# A minibinder against a Planococcus MEDS domain

The surface covered by the binder ran along a helix near the target's N-terminus, into the loop that follows it and across neighboring strands. It offered a hydrophobic patch bordered by polar and charged side chains. The target was a MEDS domain-containing protein from Planococcus, and the binder was a helical miniprotein of 92 residues.

Target sequence: MNQKMSDFTESLRVLDYAHILYLSEQADLYIENAVTYILNGIRNGDRVLFVENPRIYPQIHKKLQQLLSAEELGLIHYVNNFDFYWRKGNFHPDAILEYFESILGAFAADGRQCRTWGHIEWASQQDIDHKIIEYETEVDRSMPQRKSISVCAYDAPRVSDSLRERLMLCHGYLMEDSSVSAISFLDERKARN

Starting binder sequence: MTTEEYKELLKEYIEIVKNDKEISIKALQKMLFGIQFDYLELRNEYRKLKEENGGEGSEEVKKFKKGLKEGKKILEEAKKIIKERIKELKKQ

The two are predicted to dock like this:
């Protein structure tokens, strides 16, 4: 287990909300990082929304079954990432956000904090960058009210340099397979004067 | 980052939070996250230093341990002050 990643996910517990960009390249490390994040959330007493590819989900679930009780596993709500991100047969920010809100509204009933892990999918849709940024910008804007900690995971090879730069502007934190950092030199400058 | 530098950073942050009327909730959250993350990373450095020196017997390891313990006390004070300021700003 990457100790820096473990420290990162543990430090998130001091926050009411966080918007985390994850640019993933290696499948084995992706799985380890997802398990670390979800496990930390469950052990903190959080509910977890786990939006993931159905080919990857069984591998992560198997690892979590070895680490969590049946009761703890029940705090994880899985959604197929195509069902989540492609609800109307396209990547439609308003539709995705409406569904996201409905799930989180159901979670709020028991008073637990929510963590989400979302593996973003837009299938073969072209000219998608502005829709992705529209979606991520609204997630970031609404996060204080929602009090959620969210990882938005991308397959790095599918993300152009231009899209990467724009994504960095609407997230507070960056995860990569073996590294983490806080994004935004503006926040650092305000903290220091 | 040394444990002495960490303690000074914490004291600086406490003063900023007490005196800066314009500080944002987002900046406070970044401070809160950053000081917690830095502490955990220093704790990892201590574990590595202890392992490299075969235990807690060396003066270098003892000094690091002392600094880390002192830093933890200031960290808990800083977290309390930052969280209180966040609560105040949310009421406005």
């Amino acid at each position: 287990m990457n100790q820096k990643m473990s420290d990162f996910t543990e430090s998130l517990r001091v926050l009411d909300y966080a918007h985390i960009l994850y640019l993933s390249e290696q499948a084995d490390l992706y799985i380890e990082n997802a398990v670390t994040y979800i496990l930390n959330g469950i052990r903190n007493g959080d509910r977890v929304l786990f939006v993931e590819n159905p080919r990857i989900y069984p591998q992560i679930h198997k690892k979590l079954q070895q680490l969590l009780s049946a009761e703890e596993l029940g705090l994880i709500h899985y959604v197929n990432n195509f069902d989540f991100y492609w609800r109307k047969g396209n990547f439609h920010p308003d539709a995705i956000l409406e569904y996201f809100e409905s799930i989180l509204g159901a979670f709020a009933a028991d008073g637990r904090q929510c963590r989400t892990w979302g593996h973003i999918e837009w299938a073969s849709q072209q000219d998608i960058d502005h829709k992705i940024i529209e979606y991520e910008t609204e997630v970031d804007r609404s996060m204080p009210q929602r009090k959620s900690i969210s990882v938005c995971a991308y397959d790095a090879p599918r993300v152009s340099d231009s899209l990467r730069e724009r994504l960095m502007l609407c997230h507070g934190y960056l995860m990569e397979d073996s590294s983490v950092s806080a994004i935004s030199f503006l926040d650092e400058r305000k903290a220091r004067n | 980052m040394t444990t002495e530098e960490y303690k000074e950073l914490l004291k600086e942050y406490i003063e900023i939070v007490k005196n800066d009327k314009e500080i944002s909730i987002k900046a406070l959250q970044k401070m809160l996250f950053g000081i917690q993350f830095d502490y955990l990373e220093l704790r990892n450095e201590y574990r590595k230093l202890k392992e490299e020196n075969g235990g807690e017997g060396s003066e270098e390891v003892k000094k690091f341990k002392k600094g880390l313990k002192e830093g933890k006390k200031i960290l808990e004070e800083a977290k309390k002050i930052i969280k209180e300021r966040i609560k105040e700003l949310k009421k406005q």

All structures and binding outcomes here were predicted by computer, and none was measured.

The binder's second helix made most of the contacts, with Phe33 and Phe37 on the hydrophobic patch. Its Gln29 reached the target's loop, while its Leu40, Glu41 and Asn44 faced the polar start of the target's helix. Each variant was compared with the parent sequence, meaning the best design up to that point.

## Along the target's helix and the adjoining loop

The first variant changed the binder's Leu40, which rested against the target's Asp7 and Glu10, to Asn. Predicted affinity decreased sharply. The complex could not be modelled reliably, so there were no new contacts to inspect. Leucine's nonpolar bulk may have provided support that the smaller amide could not replace in this sequence.

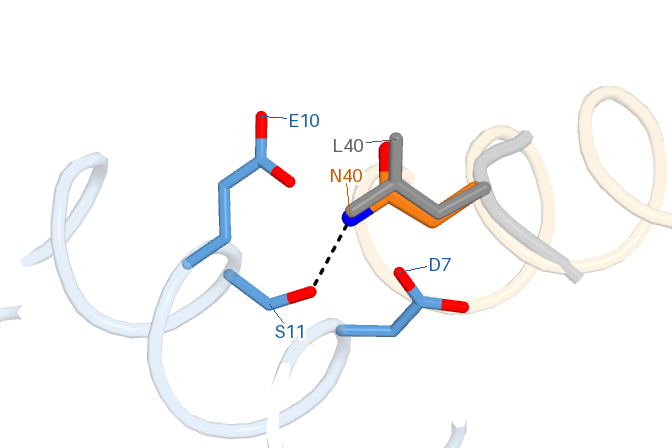
Leu40 to Asn near target Asp7, Glu10 and Ser11, with the old side chain gray, the new one orange and target residues blue. In every panel, a dashed line is a polar contact in that particular model; the discussion ignores those that don't recur across predictions.

Next came Ile25 to Val together with Phe37 to Gly. Ile25 only grazed the target's Tyr17, whereas Phe37 lay against its Lys4, Asp7, Phe8 and Val180. This was a large predicted loss, with no dependable binding position. Removing an aromatic ring and putting flexible glycine in a helix seemed the likelier cause, though neither mutation was tried alone.

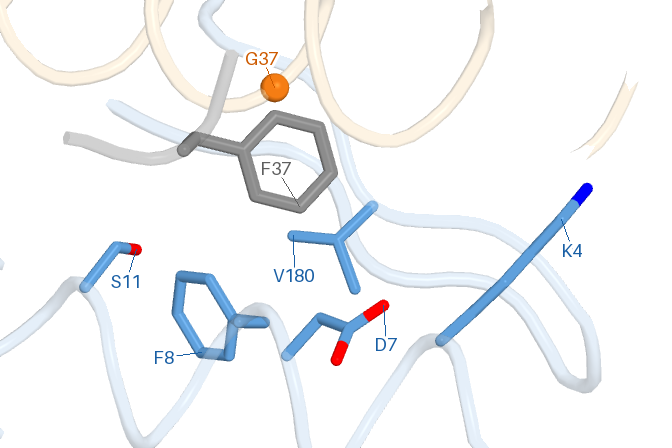
Phe37 to Gly, with target Lys4, Asp7, Phe8, Ser11 and Val180.

The binder's Gln29 touched the target's Leu15 and Tyr17 and hydrogen-bonded to the tyrosine. Changing Gln29 to Glu put the variant far behind in the prediction, and its placement was uncertain. Glutamate keeps glutamine's shape but adds a negative charge, which this parent may have accommodated poorly near the target's Asp16.

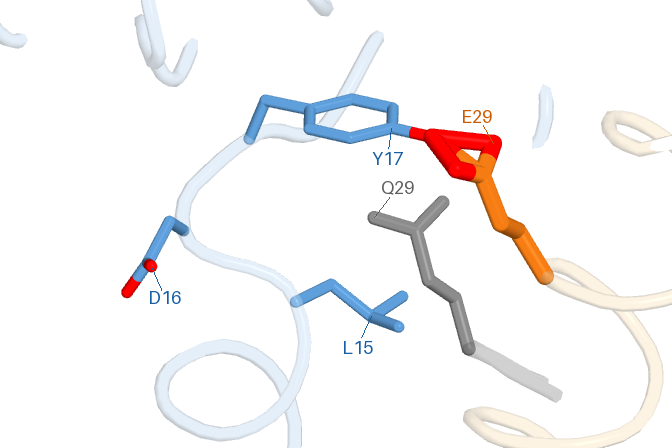
Gln29 to Glu beside target Leu15, Asp16 and Tyr17.

Asn44 to Ser shortened a binder residue that leaned on the target's Gln3 and hydrogen-bonded to its Asp7. Predicted affinity increased, and this became the parent sequence. Serine kept the bond to Asp7, and the binder's Glu41 settled against that aspartate, although the salt bridge from binder Lys26 to target Asp140 disappeared. A shorter hydrogen-bond donor may have let the helices fit together more comfortably.

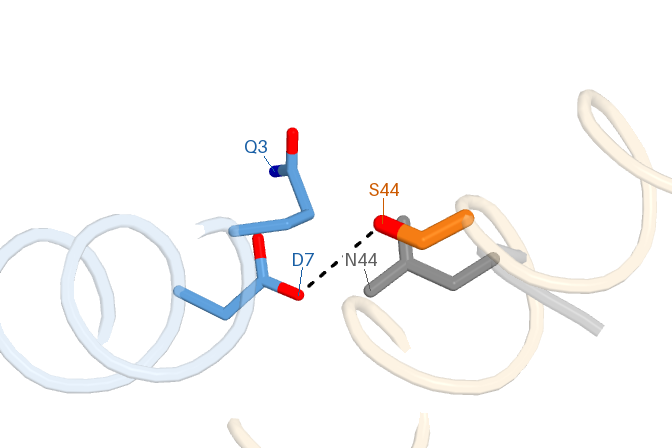
Asn44 to Ser, with target Gln3 and Asp7.

## The hydrophobic patch and its borders

Leu32 to Gly was combined with Phe33 to Met. Leu32 covered the target's Val14, and Phe33 nestled among its Phe8, Ser11, Leu12, Leu15 and Tyr173. A large predicted loss followed, and the binder found no convincing position. Glycine removes a side chain and methionine lacks a flat, rigid ring, so either could have loosened the hydrophobic center.

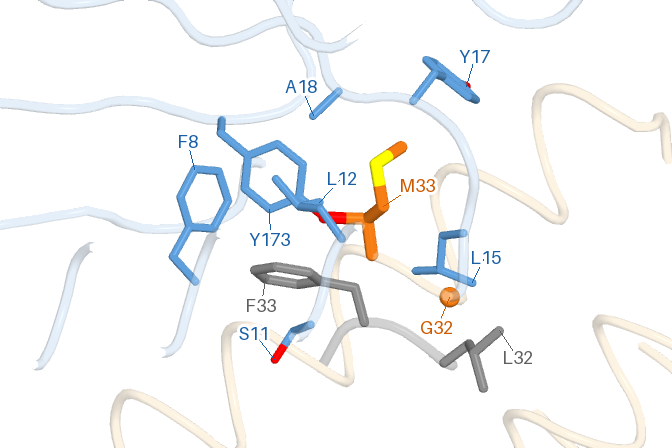
Phe33 to Met and Leu32 to Gly, near target Phe8, Ser11, Leu12, Leu15 and Tyr173.

Glu41 to Ser replaced a binder residue that lay against the target's Lys4 and Asp7, forming a salt bridge with the former while holding a like charge near the latter. The variant came out behind in the prediction. Serine only brushed Asp7, though salt bridges appeared from binder Lys26 to target Asp140 and from binder Lys30 to target Glu188. In this parent, glutamate's local contacts were apparently worth more.

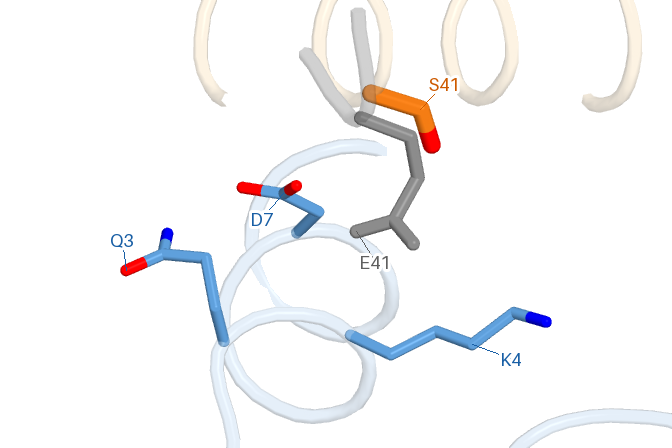
Glu41 to Ser, with target Gln3, Lys4 and Asp7.

The next variant carried Lys30 to Arg and Leu32 to Phe. Lys30 hydrogen-bonded to the backbone of the target's Ile183, and Leu32 sat on its Val14. Predicted affinity fell steeply, leaving no trustworthy arrangement of the two proteins. Both mutations preserved the general chemistry but added bulk, so crowding at either site was plausible.

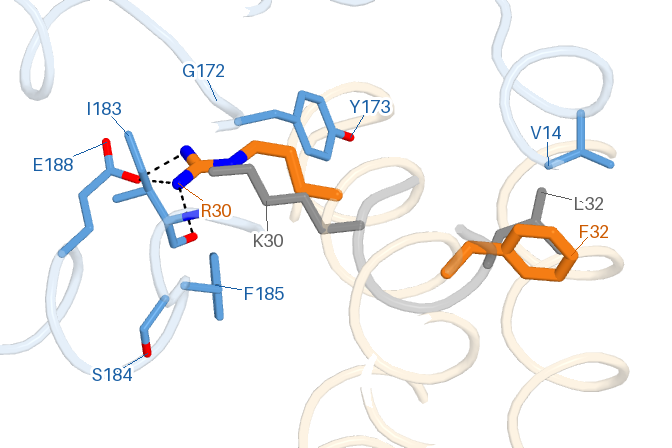
Lys30 to Arg and Leu32 to Phe, with target Val14, Gly172, Ile183 and Glu188.

Met31 to Glu came with Phe37 to Tyr. Met31 touched the target's Phe185. Phe37 contacted its Lys4, Asp7, Phe8, Ser11 and Val180, and made a backbone hydrogen bond to Ser11. The pair finished far behind in the prediction. Glu31 still reached Phe185, but Tyr37 lost touch with Lys4 and Val180, and the binder's Gln29 lost its bond to target Tyr17. The added hydroxyl may have displaced the ring, or the new charge may have suited Phe185 poorly.

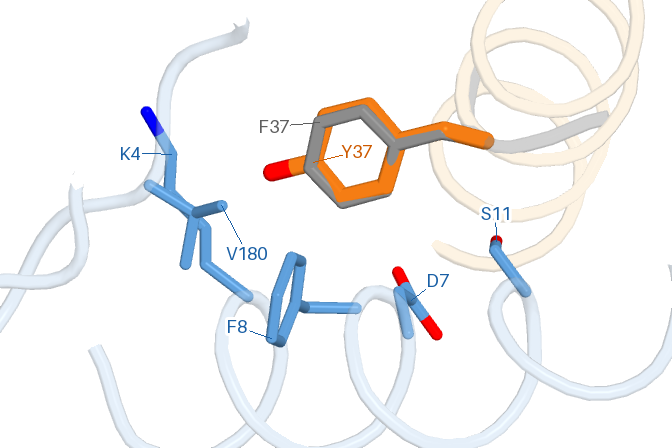
Phe37 to Tyr among target Lys4, Asp7, Phe8, Ser11 and Val180.

Lys30 to Gln and Met31 to Gly altered the binder residues that met the target's Ile183 backbone and Phe185, respectively. The result was a predicted loss. Gln30 bonded to the backbone of target Gly172 instead, and Gly31 made no lasting contact. The missing charge, the missing nonpolar contact or a more flexible helix could each have contributed.

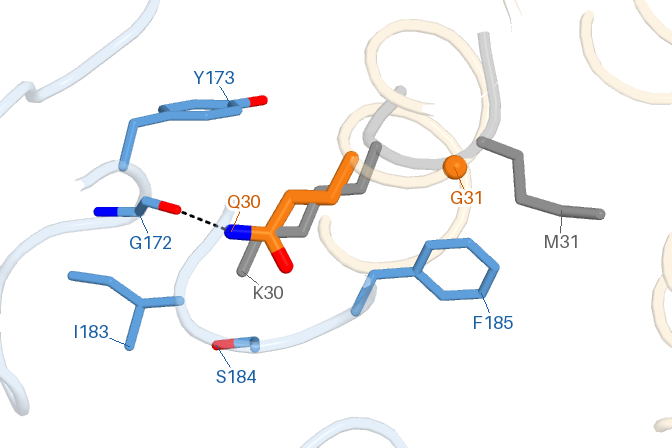
Lys30 to Gln and Met31 to Gly, near target Gly172, Ile183 and Phe185.

Leu32 to Met changed only the binder side chain over the target's Val14. Predicted affinity decreased. Methionine kept that contact, and the binder's Asp20, Lys26 and Lys30 gained salt bridges to the target's Arg189, Asp140 and Glu188, respectively. These contacts did not explain the loss, though compact, branched leucine may simply have fitted better.

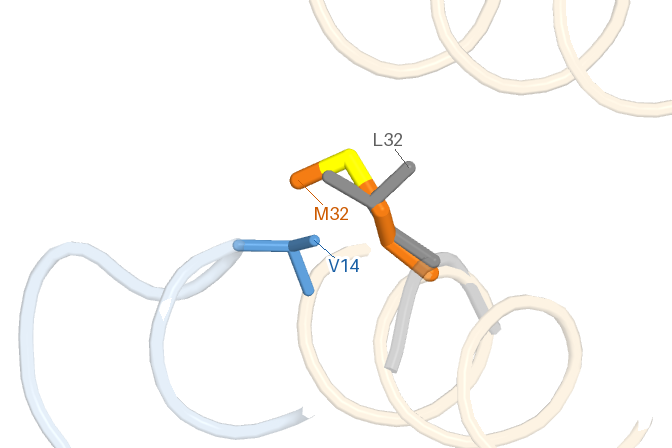
Leu32 to Met beside target Val14.

Leu40 to Gln put an amide where the binder's leucine met the target's Asp7 and Glu10. This brought a large predicted loss. Glutamine kept only the Asp7 contact, and the binder's Phe37 lost its backbone bond to target Ser11. Elsewhere, binder Ile23 reached target Phe185, and the Lys26 and Lys30 salt bridges formed. Those distant gains apparently could not offset a poorer local fit.

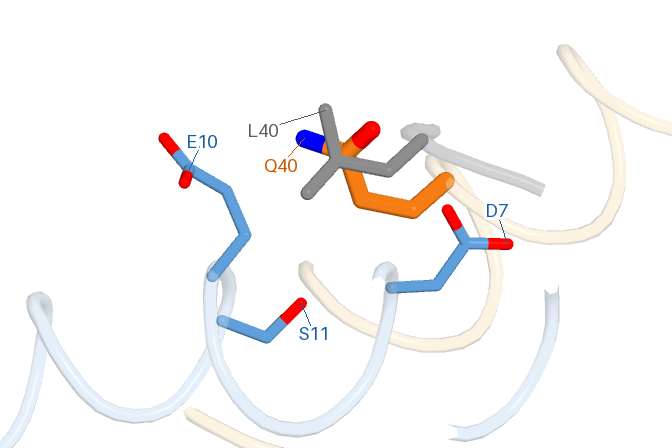
Leu40 to Gln, with target Asp7, Glu10 and Ser11.

Lys30 to Glu was paired with Phe33 to Tyr. The lysine bonded to the target's Ile183 backbone, and the phenylalanine filled the patch around its Phe8, Leu12, Leu15 and Tyr173. The variant fell far behind in the prediction and could not be placed with confidence. A reversed charge near target Glu188 and a hydroxyl in a hydrophobic site were both possible causes.

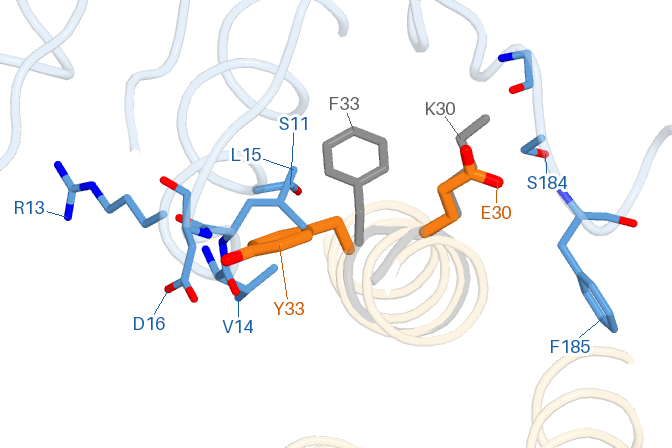
Phe33 to Tyr and Lys30 to Glu, laid onto the earlier design's pose, with target Ser11, Val14, Leu15 and Ile183.

## The binder's first helix and the polar contacts

Ile16 to Asp changed a residue in the binder's first helix that had no steady contact with the target. Predicted affinity dropped greatly. The binder shifted position, and the aspartate just grazed the target's Lys190. Isoleucine may have helped hold the binder's helices together, a role for which a short, charged side chain is ill suited.

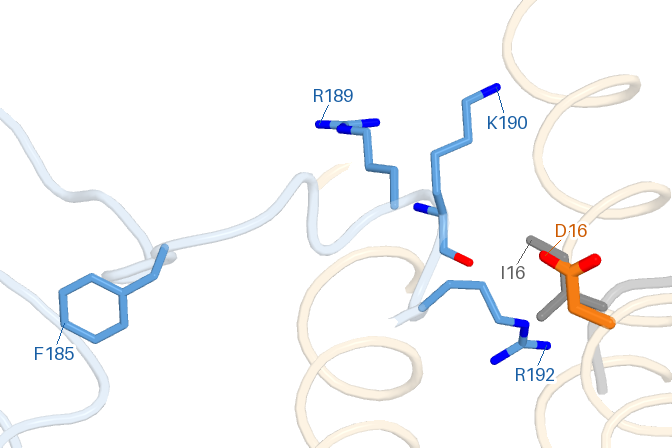
Ile16 to Asp, with target Phe185, Arg189, Lys190 and Arg192.

Tyr13 to Glu was then combined with Leu40 to Asn. Tyr13 made no regular contact with the target, while Leu40 rested on its Asp7 and Glu10. The variant came out ahead in the prediction, and both mutations joined Ser44 in the parent sequence.

Glu13 also stayed clear of the target, but Asn40 touched Asp7 and hydrogen-bonded to Ser11. The binder's Lys30 gained its salt bridge to target Glu188, and its Glu41 no longer held a like charge close to target Asp7. Its Phe37 gave up the Lys4 contact and the backbone bond to Ser11. Since Asn40 alone had been a large predicted loss in the starting design, its new bond probably depended on Glu13, Ser44 or both. Neither new mutation could be credited separately.

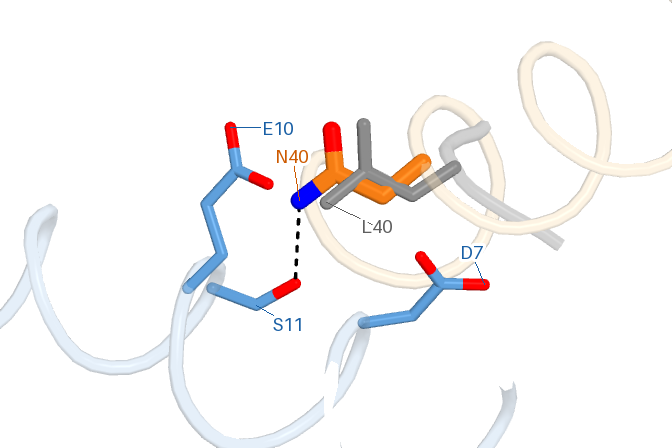
Leu40 to Asn, shown with target Asp7, Glu10 and Ser11.

Glu41 to Ser was tried on this parent, where the glutamate formed a salt bridge with the target's Lys4 and touched its Asp7. This time there was a predicted gain, and Ser41 was carried forward. As before, serine only skimmed Asp7, so the contacts did not account for the reversal. With Asn40 now bonded to target Ser11, the binder may have relied less on the salt bridge.

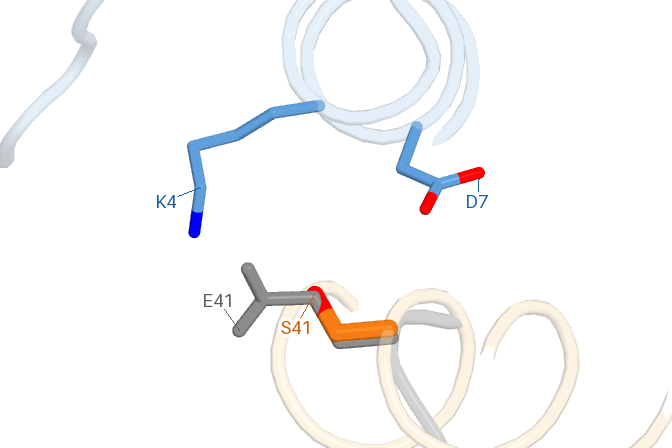
Glu41 to Ser near target Lys4 and Asp7.

Asn40 to His replaced the binder amide that touched the target's Asp7 and bonded to its Ser11. Predicted affinity decreased sharply, and no reliable complex emerged. Histidine can form hydrogen bonds too, but its larger, rigid ring probably could not match that geometry.

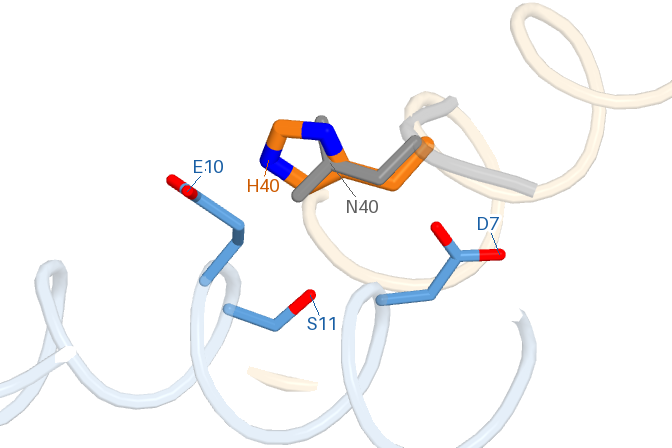
Asn40 to His, with target Asp7, Glu10 and Ser11.

Gln29 to Glu also returned, in a parent whose glutamine lay against the target's Tyr17 and hydrogen-bonded to it. Predicted affinity was essentially unchanged, and Gln29 stayed. Glutamate kept both interactions, although the salt bridge from binder Lys90 to target Asp16 was lost. The mutations acquired since the start may have made the interface more tolerant of this charge.

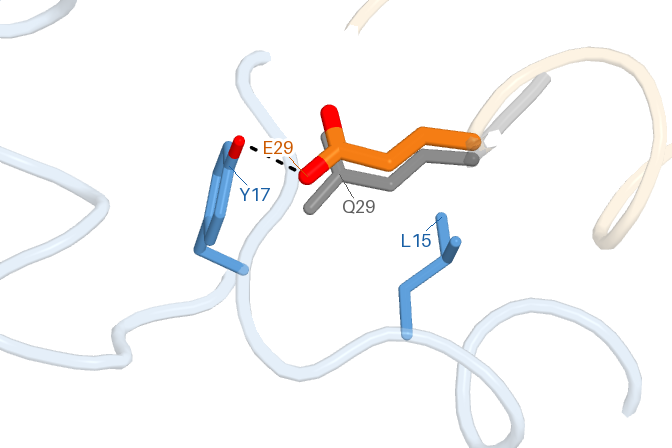
Gln29 to Glu, with target Leu15 and Tyr17.

Lys30 to Phe came with Arg43 to Val. Lys30 touched the target's Gly172, bonded to its Ile183 backbone and formed a salt bridge with its Glu188, while Arg43 paired with its Glu10. The outcome was a large predicted loss, with no credible placement. Nonpolar side chains could supply neither salt bridge, a likely reason, though the two effects were not separated.

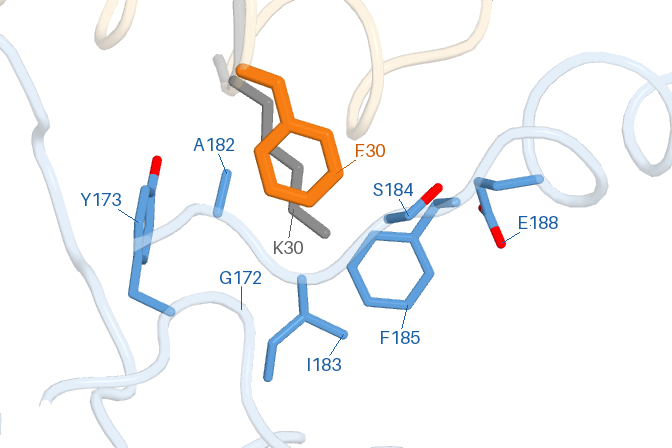
Lys30 to Phe near target Gly172, Ile183 and Glu188.

## The interface as a whole

The best design carried Tyr13 to Glu, Leu40 to Asn, Glu41 to Ser and Asn44 to Ser. It came out far ahead of the start in the prediction, with a confidently modelled interface.

Final binder sequence: MTTEEYKELLKEEIEIVKNDKEISIKALQKMLFGIQFDYNSLRSEYRKLKEENGGEGSEEVKKFKKGLKEGKKILEEAKKIIKERIKELKKQ

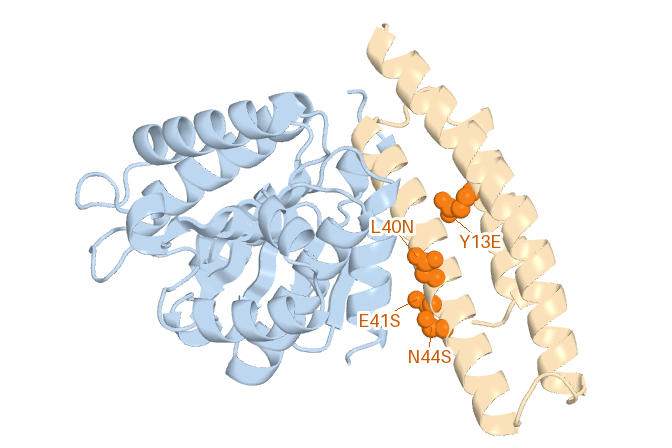
The final complex, with the target pale blue, the binder pale orange and side chains that differ from the start as orange spheres.

The predictions favored a hydrophobic center, with binder Phe33 among the target's Phe8, Leu12, Leu15 and Tyr173, and binder Phe37 against its Phe8 and Val180. Every variant that altered either ring lost heavily in predicted affinity, although each carried a second mutation. Over target Val14, the binder's Leu32 was preferred to methionine.

Toward the start of the target's helix, the predictions favored small polar side chains on the binder: Asn40 bonding to Ser11, Ser44 bonding to Gln3 and Asp7, and Ser41 between them. Asn40 and Ser41 were favored only in the company of the other retained mutations. Binder position 29 accepted glutamine against target Tyr17, and glutamate only in the later parent.

Around the rim, the favored design matched positive charges to the target's acids, with binder Lys26, Lys30, Arg43 and Lys90 meeting Asp140, Glu188, Glu10 and Asp16, respectively. Extra salt bridges alone did not ensure a predicted gain. The predictions argued against glycine in the contact helix, glutamine or histidine at binder position 40 and aspartate at binder position 16, and no variant that replaced Lys30 came out ahead.